# Substitutions in a nanobody against a DUF952 domain-containing protein

Target, a DUF952 domain-containing protein from the Terrabacteria group: MKLTRTIFHITTRREWERALGQREYRAQSLEREGFIHCSTPSQILAVAEAFFSGHRGLVLLCIDPARLTSPLFYEGPEDYSYGYFPHVYGPVNLEAVSAVLPFDPGPDGRFHLPEGVPK

Starting nanobody, numbered sequentially along the chain: QVQLVESGGGLVQAGGSLRLSCAASGRTDSIYVMAWFRQAPGKEREFVAAVSRSGRTNYADSVKGRFTISRDNAKNTVFLQMNSLKPEDTAVYYCAAHVYRPGQLFYGGYTYWGQGTQVTVSS

The two are predicted to dock like this:
């Protein structure tokens, strides 16, 4: 059984294009909050609907935890029904991003996991 | 609101030890995690160590086995015992607090930061 599943980060296409130029991805939360917020497969759609409803121009970064060079910790209060969330305590090196997929809401206004997500 | 005050920095020779302290005051009942970050000149701020209210700890690989974070919940104080110090540990060390309010769907990150304390390790 594989215990290291793909983790996800929602950002804009513009921010991803900036990361390509900088040769690493840095979310604004890294400076403001100390880490980059990520999600497991079971968490990602709830996060999208809670924080990104109505937004467009979004991409889903699919991140391989085994390739990250920054520290990764799963953190959260025990009373979360969604469990602990992956937090990346530094920039995401581009080699860890295994896929970048369009992630806008569908015509129903809801988010769906796109085809092409690595296993 | 939470205020964080670091102390314990200074000049030490390589191989030596220092103990940093960070006292939290204000609305401390919402503090979930306390952590240390550091920033060396010309470098970005980086994670060092964190400890949750329940005592769970995380360390950056560069400090594992040399640094120990601990917490006194009664005094709302976090400590960083730094042993086997190296010149590359020279930095300003910042205390940070991660707060969580019950009833929030999701929580944010470290929103309170101290002013920092200088640690200088000479060779």

All structures here were modeled, and every effect on binding is a prediction from them, not a measurement.

1. The predicted consequence of p.Tyr32Phe with p.Tyr107Val was preserved binding, and the starting design was retained. Phe32 lost the hydrogen bond to the target's Gly76 backbone but lay against Gly76 and Pro77. Val107 gave up backbone bonds to target Glu75 and Gly76, along with broad ring packing, and only grazed His37. The contacts did not explain this tolerance.

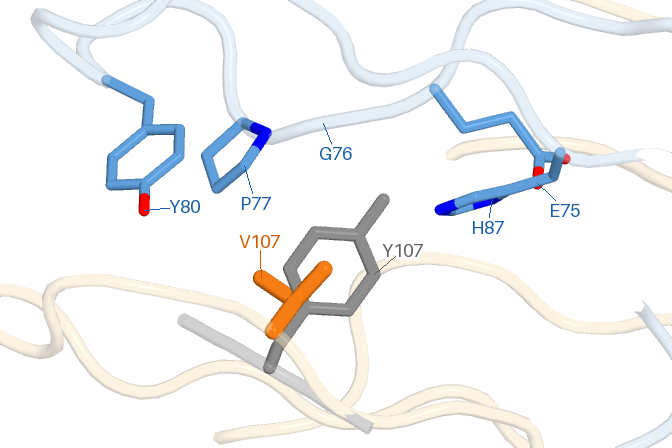
The p.Tyr107Val site, with the old side chain gray, the new one orange, and target Glu75, Gly76, Pro77, Tyr80 and His87 blue. Only one of the repeated predictions is pictured each time, with dashes for its possible hydrogen bonds; the text counts only contacts that most of the models share.

2. Pairing p.Tyr59Phe with p.Tyr110Phe was a large predicted setback. Binder Tyr59 had only brushed target Phe73, whereas Tyr110 had hydrogen-bonded to target Tyr89 and rested on Glu33 and Phe35. Each substitution removed a hydroxyl, but the variant could not be placed reliably, so neither could be blamed alone.

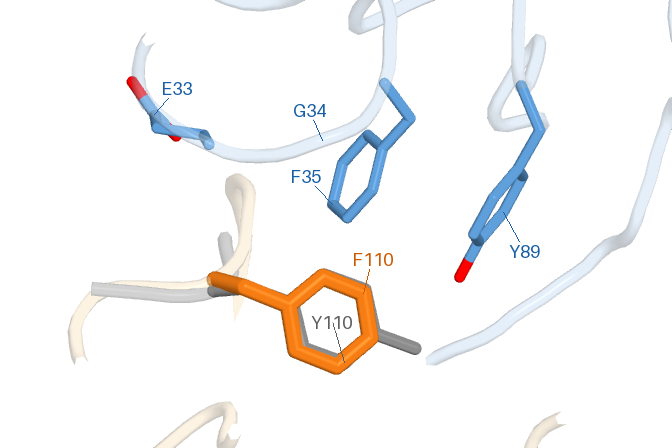
The p.Tyr110Phe variant laid onto the earlier pose, near target Glu33, Phe35 and Tyr89.

3. Together, p.His98Arg and p.Phe106Pro produced tighter modeled binding, and both were carried forward. Arg98 kept histidine's contact with target Phe35 and added a salt bridge to Glu75. Pro106 left the target's Val47, Ala50 and Phe51, keeping Phe85 and gaining Pro77. Binder Tyr107 and Trp113 gained packing on target His37 and Gly34, respectively, while binder Tyr32 lost its hold on target Gly76. Charge pairing or a stiffer CDR3 loop may have helped.

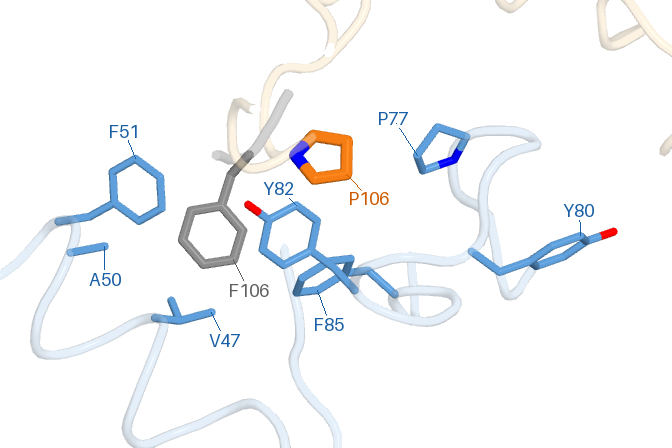
The p.Phe106Pro site among target Val47, Ala50, Phe51, Pro77 and Phe85.

4. The p.Tyr110Phe variant was predicted to associate less readily than the best design so far. Phe110 retained the backbone bond to target Glu33 and the packing against Glu33, Phe35 and Tyr89, losing only the hydrogen bond to Tyr89. A ring seated there apparently needed its hydroxyl to satisfy that polar neighbor.

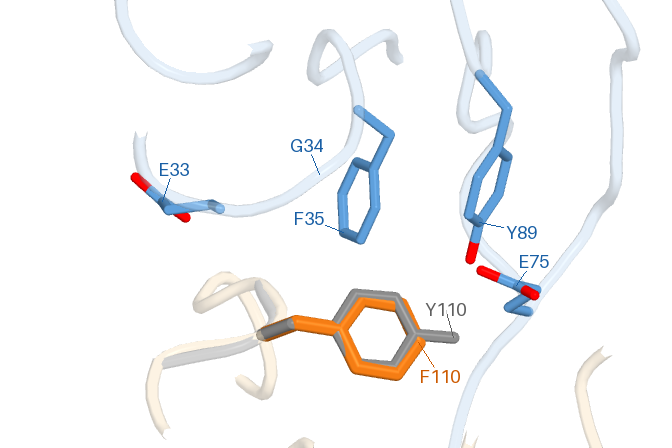
The p.Tyr110Phe site beside target Glu33, Phe35, Glu75 and Tyr89.

5. Compared with the best design so far, the binder carrying p.Arg56Phe showed a loss of computed affinity. In CDR2, Arg56 had hydrogen-bonded to the target's Tyr74 backbone and leaned on Tyr84. Phenylalanine, whose side chain cannot donate that bond, found no lasting contact, and probably left a hydrophobic ring without a partner.

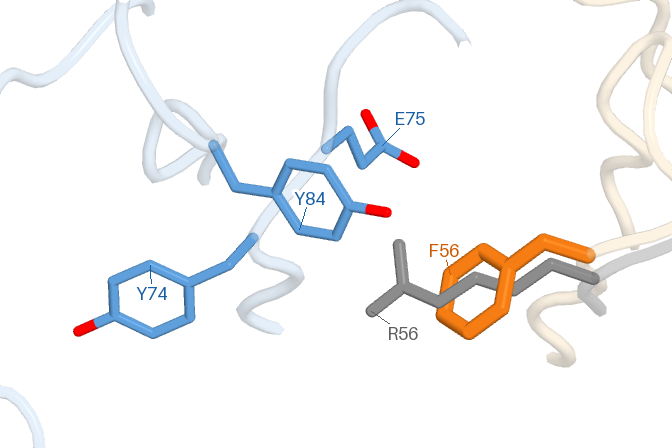
The p.Arg56Phe site near target Tyr74, Glu75 and Tyr84.

6. The consequence of p.Gly109Lys was greatly weakened predicted binding. The backbone of Gly109 in CDR3 had bonded to target Glu33. Although lysine might seem suited to an acidic neighbor, no dependable bound arrangement emerged. The loop may have needed glycine's small size or backbone freedom.

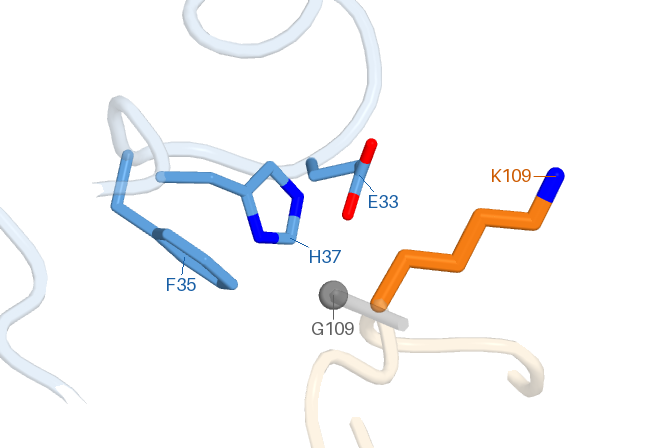
The p.Gly109Lys site with target Glu33, Phe35 and His37.

7. Combining p.Ser54Thr and p.Tyr107Thr amounted to a predicted setback. Thr54 kept the hydrogen bond to target Glu78 and added packing there. Thr107 kept a backbone bond to target His37, but packed only against Phe51, where tyrosine had also covered His37 and Val47. That ring may have mattered more than in step 1, now that binder Phe106 was gone, though the substitutions were not separated.

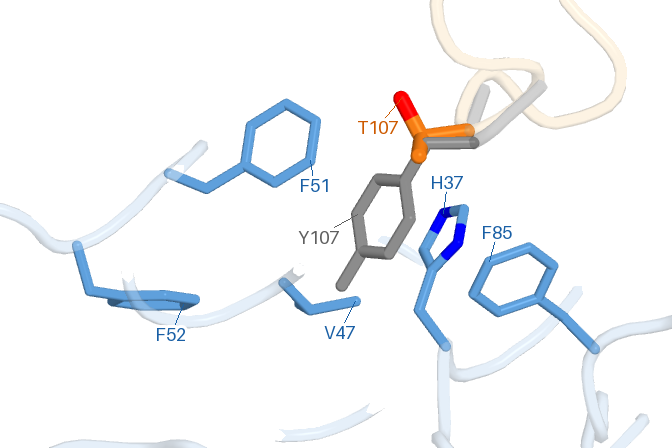
The p.Tyr107Thr site among target His37, Val47, Phe51 and Phe52.

8. Introducing p.Gln104Leu with p.Gly109Ser produced much weaker modeled binding. Leu104 gained a backbone bond to target Tyr80, where glutamine had made no stable contact. Ser109, however, lost the bond to target Glu33, and neighboring binder Tyr110 lost its bonds to target Glu33 and Tyr89. Taken with step 6, this suggested that even a small side chain at 109 disturbed this loop arrangement.

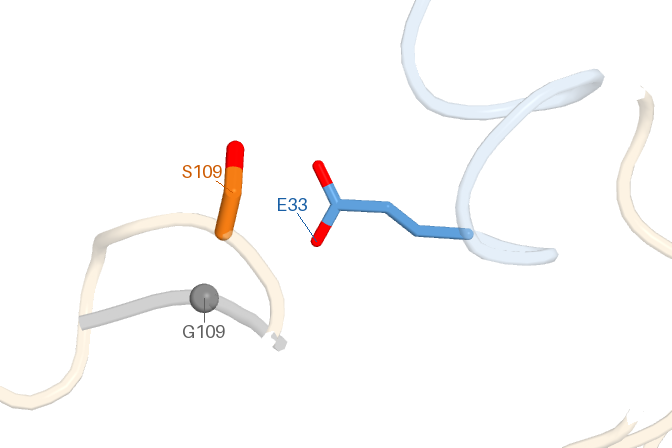
The p.Gly109Ser site near target Glu33, with the old binder laid onto the new pose.

9. The p.Tyr110Glu variant was predicted to associate more readily and became the best design so far. Glu110 abandoned tyrosine's contacts with target Glu33, Phe35 and Tyr89, and the pose shifted. In CDR1, Tyr32 and Val33 settled against target Glu75, while binder Tyr107 and Gly109 lost their backbone bonds. Because Glu110 had no steady partner, the gain probably came from the reseating, which the retained ring in step 4 had not brought about.

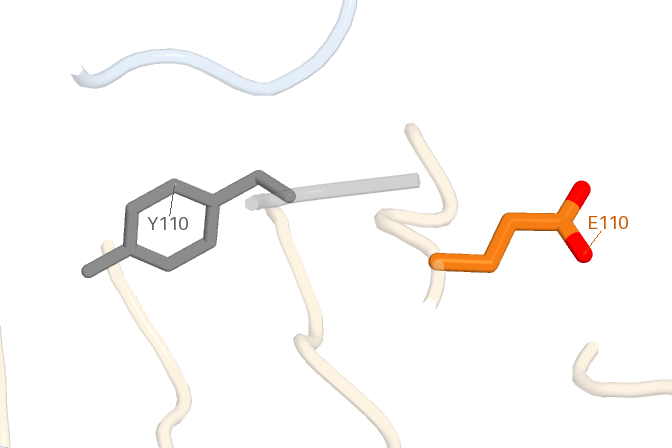
The p.Tyr110Glu site, with the old binder laid onto the new pose and no target residue close enough to draw.

10. Against the best design so far, the binder carrying p.Thr111Glu showed a large loss of expected affinity. Thr111 had hydrogen-bonded to the backbone of target Glu33. Glu111 still touched that residue but replaced the bond with a close approach of negative charges, making repulsion a likely cause.

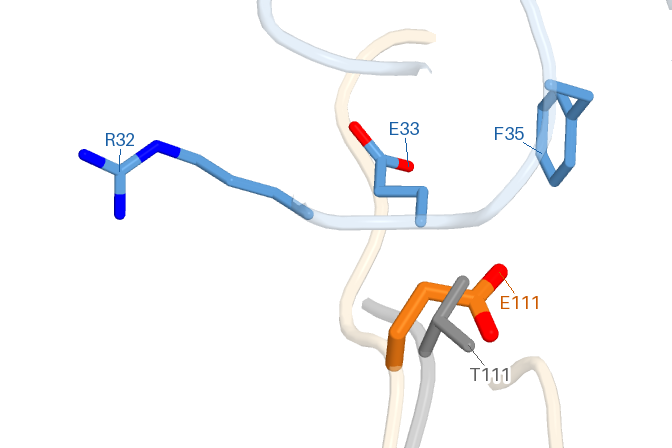
The p.Thr111Glu site beside target Arg32, Glu33 and Phe35.

11. The computed consequence of p.Gln104Glu was essentially preserved binding, and it was not adopted. Both residues bonded to target Tyr80 through their own backbone, which plausibly made the side chain's charge unimportant.

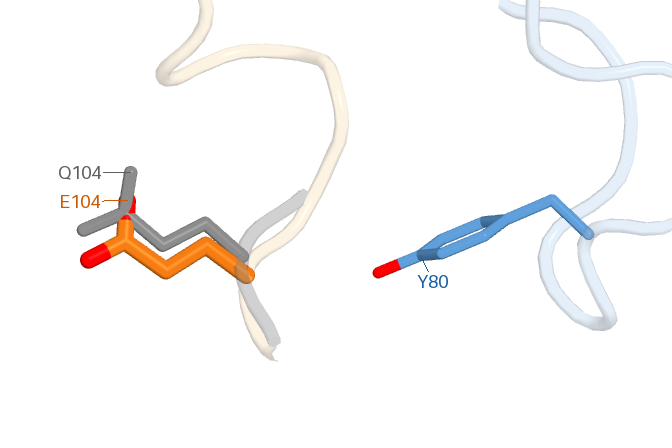
The p.Gln104Glu site next to target Tyr80.

12. The pair p.Arg53Leu and p.Arg56Glu was a neutral change in the predictions and was set aside. Binder position 53 barely reached target Glu78 either way. Glu56 lost arginine's contacts with target Phe73, Tyr74 and Tyr84, while framework Phe47 regained target Phe73. Arg56 thus seemed more dispensable than in step 5, perhaps because the pose had changed.

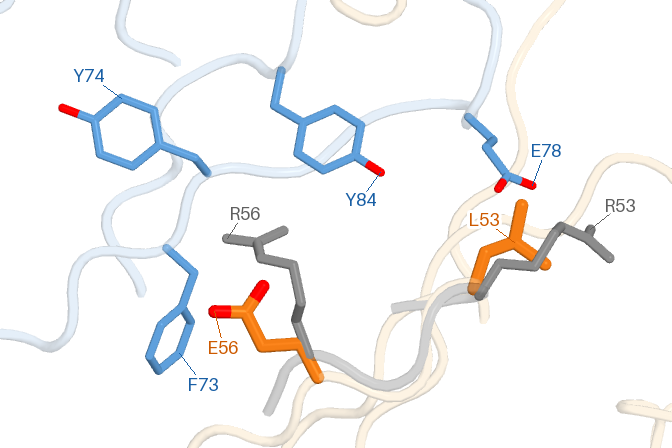
The p.Arg56Glu and p.Arg53Leu sites with target Phe73, Tyr74, Glu78 and Tyr84.

13. What p.Tyr59Asn with p.Arg98Trp produced was weaker predicted binding. Binder position 59 stayed at the fringe of the interface. Arg98, by now salt-bridged to target Glu33, gave way to a tryptophan that still met Phe35 but could not pair with the acid. That loss seemed the likelier cause, although it was not isolated.

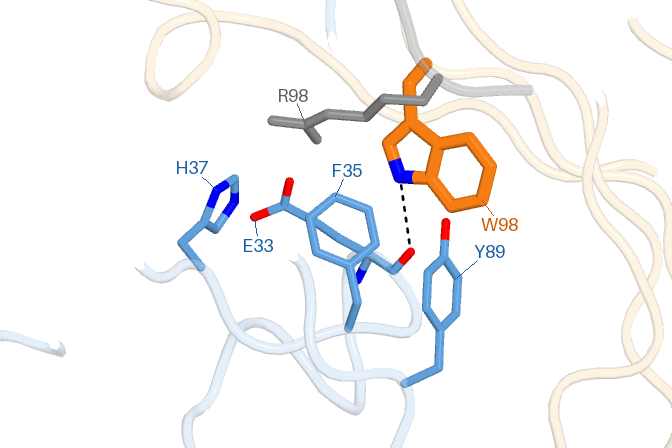
The p.Arg98Trp site among target Glu33, Phe35, His37 and Tyr89.

14. The p.Gly108Val variant was expected to associate about as readily as the best design so far, and was not kept. Valine packed against target Phe51, which glycine had only skimmed, and binder Tyr107 recovered its backbone bond to target His37. There was evidently room for a side chain, but no clear reward.

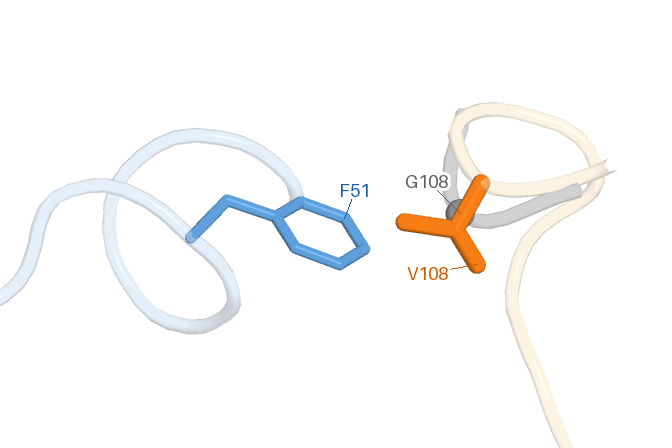
The p.Gly108Val site beside target Phe51.

15. Relative to the best design so far, p.Ser54Tyr left computed affinity about level, so serine stayed. Tyrosine exchanged a hydrogen bond to target Glu78 for packing on the same residue. Binder Tyr32 and Val33 lost contacts while Phe47 gained target Phe73, and these changes may have offset one another.

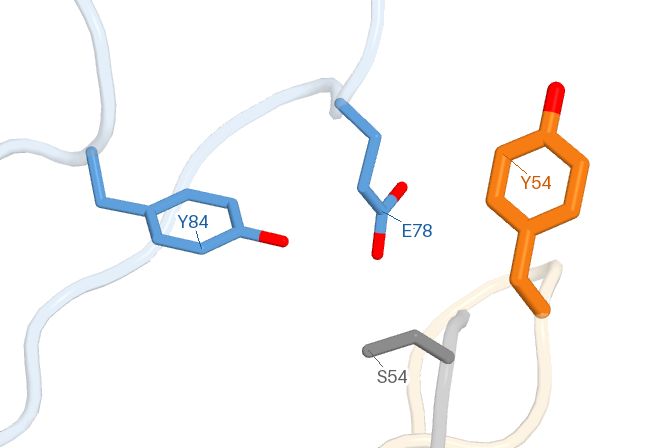
The p.Ser54Tyr site near target Glu78 and Tyr84.

16. The modeled consequence of p.Val33Lys with p.Ala50Trp was largely unchanged binding, and neither was carried forward. Where valine had simply touched target Glu75, Lys33 added a salt bridge to it and a hydrogen bond to Tyr89. Trp50 extended alanine's contact with target Phe73 to Glu75 and Tyr89. The cost of stripping water from charged groups may have canceled these additions.

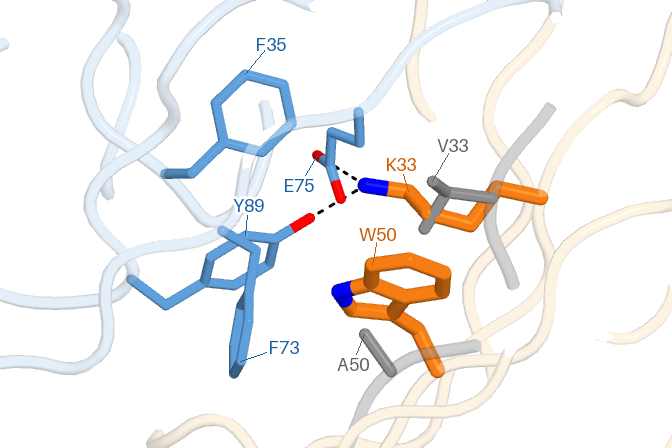
The p.Ala50Trp and p.Val33Lys sites with target Phe35, Phe73, Glu75 and Tyr89.

17. The substitution p.Val33Leu was a predicted improvement and was kept. Like valine, Leu33 rested on target Glu75. Binder Phe47 moved from target Pro71 to Phe73, while binder Tyr32 and Ala50 lost contact with target Glu75 and Phe73, respectively. The longer side chain may have fitted the glutamate's nonpolar stem better, though the contacts left the reason open.

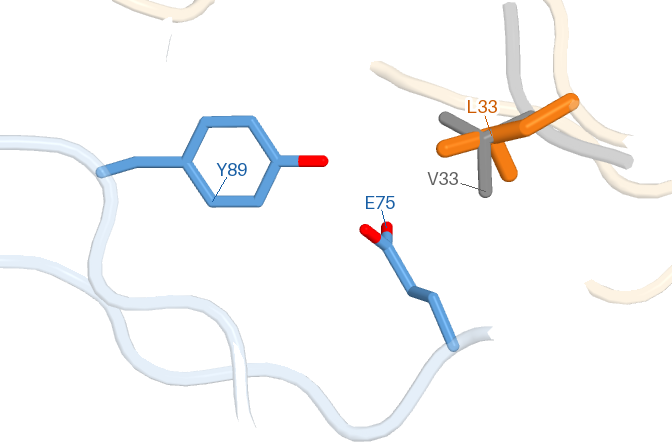
The p.Val33Leu site beside target Glu75 and Tyr89.

The best design overall carried p.Val33Leu, p.His98Arg, p.Phe106Pro and p.Tyr110Glu. It was predicted to bind far better than the start, through a confidently modeled interface.

Final sequence: QVQLVESGGGLVQAGGSLRLSCAASGRTDSIYLMAWFRQAPGKEREFVAAVSRSGRTNYADSVKGRFTISRDNAKNTVFLQMNSLKPEDTAVYYCAARVYRPGQLPYGGETYWGQGTQVTVSS

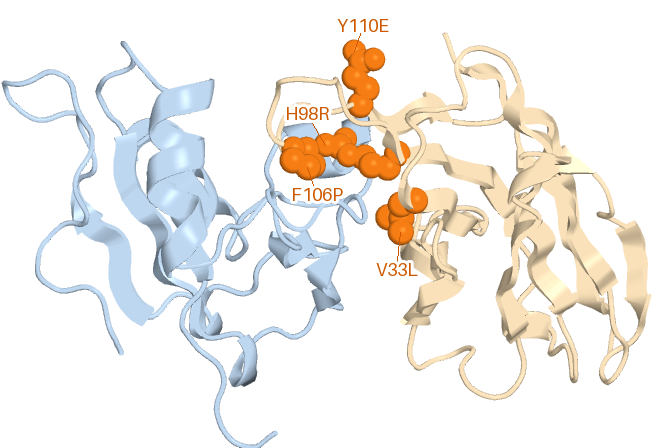
The final complex, with the target pale blue, the binder pale orange and the substituted side chains as orange spheres.

The predictions favored a CDR3 with nonpolar and aromatic side chains over the target's hydrophobic patch: Leu105 and Tyr107 on target Val47 and Phe51, and Pro106 on target Pro77 and Phe85. Beside target Glu33, they favored a positive charge at binder position 98 and a small, neutral hydrogen-bonding residue at 111. Leucine suited position 33, and glutamate outperformed tyrosine at 110 without a steady contact of its own. Framework Phe37, Glu44, Arg45, Phe47 and Trp113 also carried the interface but were never varied.

The predictions disfavored an acid at binder position 111, phenylalanine at 56 or 110 and, at least before the pose shifted, replacing Gly109. Tryptophan at 98 and threonine at 107 were suspect, though tried only in pairs. Positions 54, 104 and 108 tolerated change, and extra contacts alone did not ensure tighter predicted binding.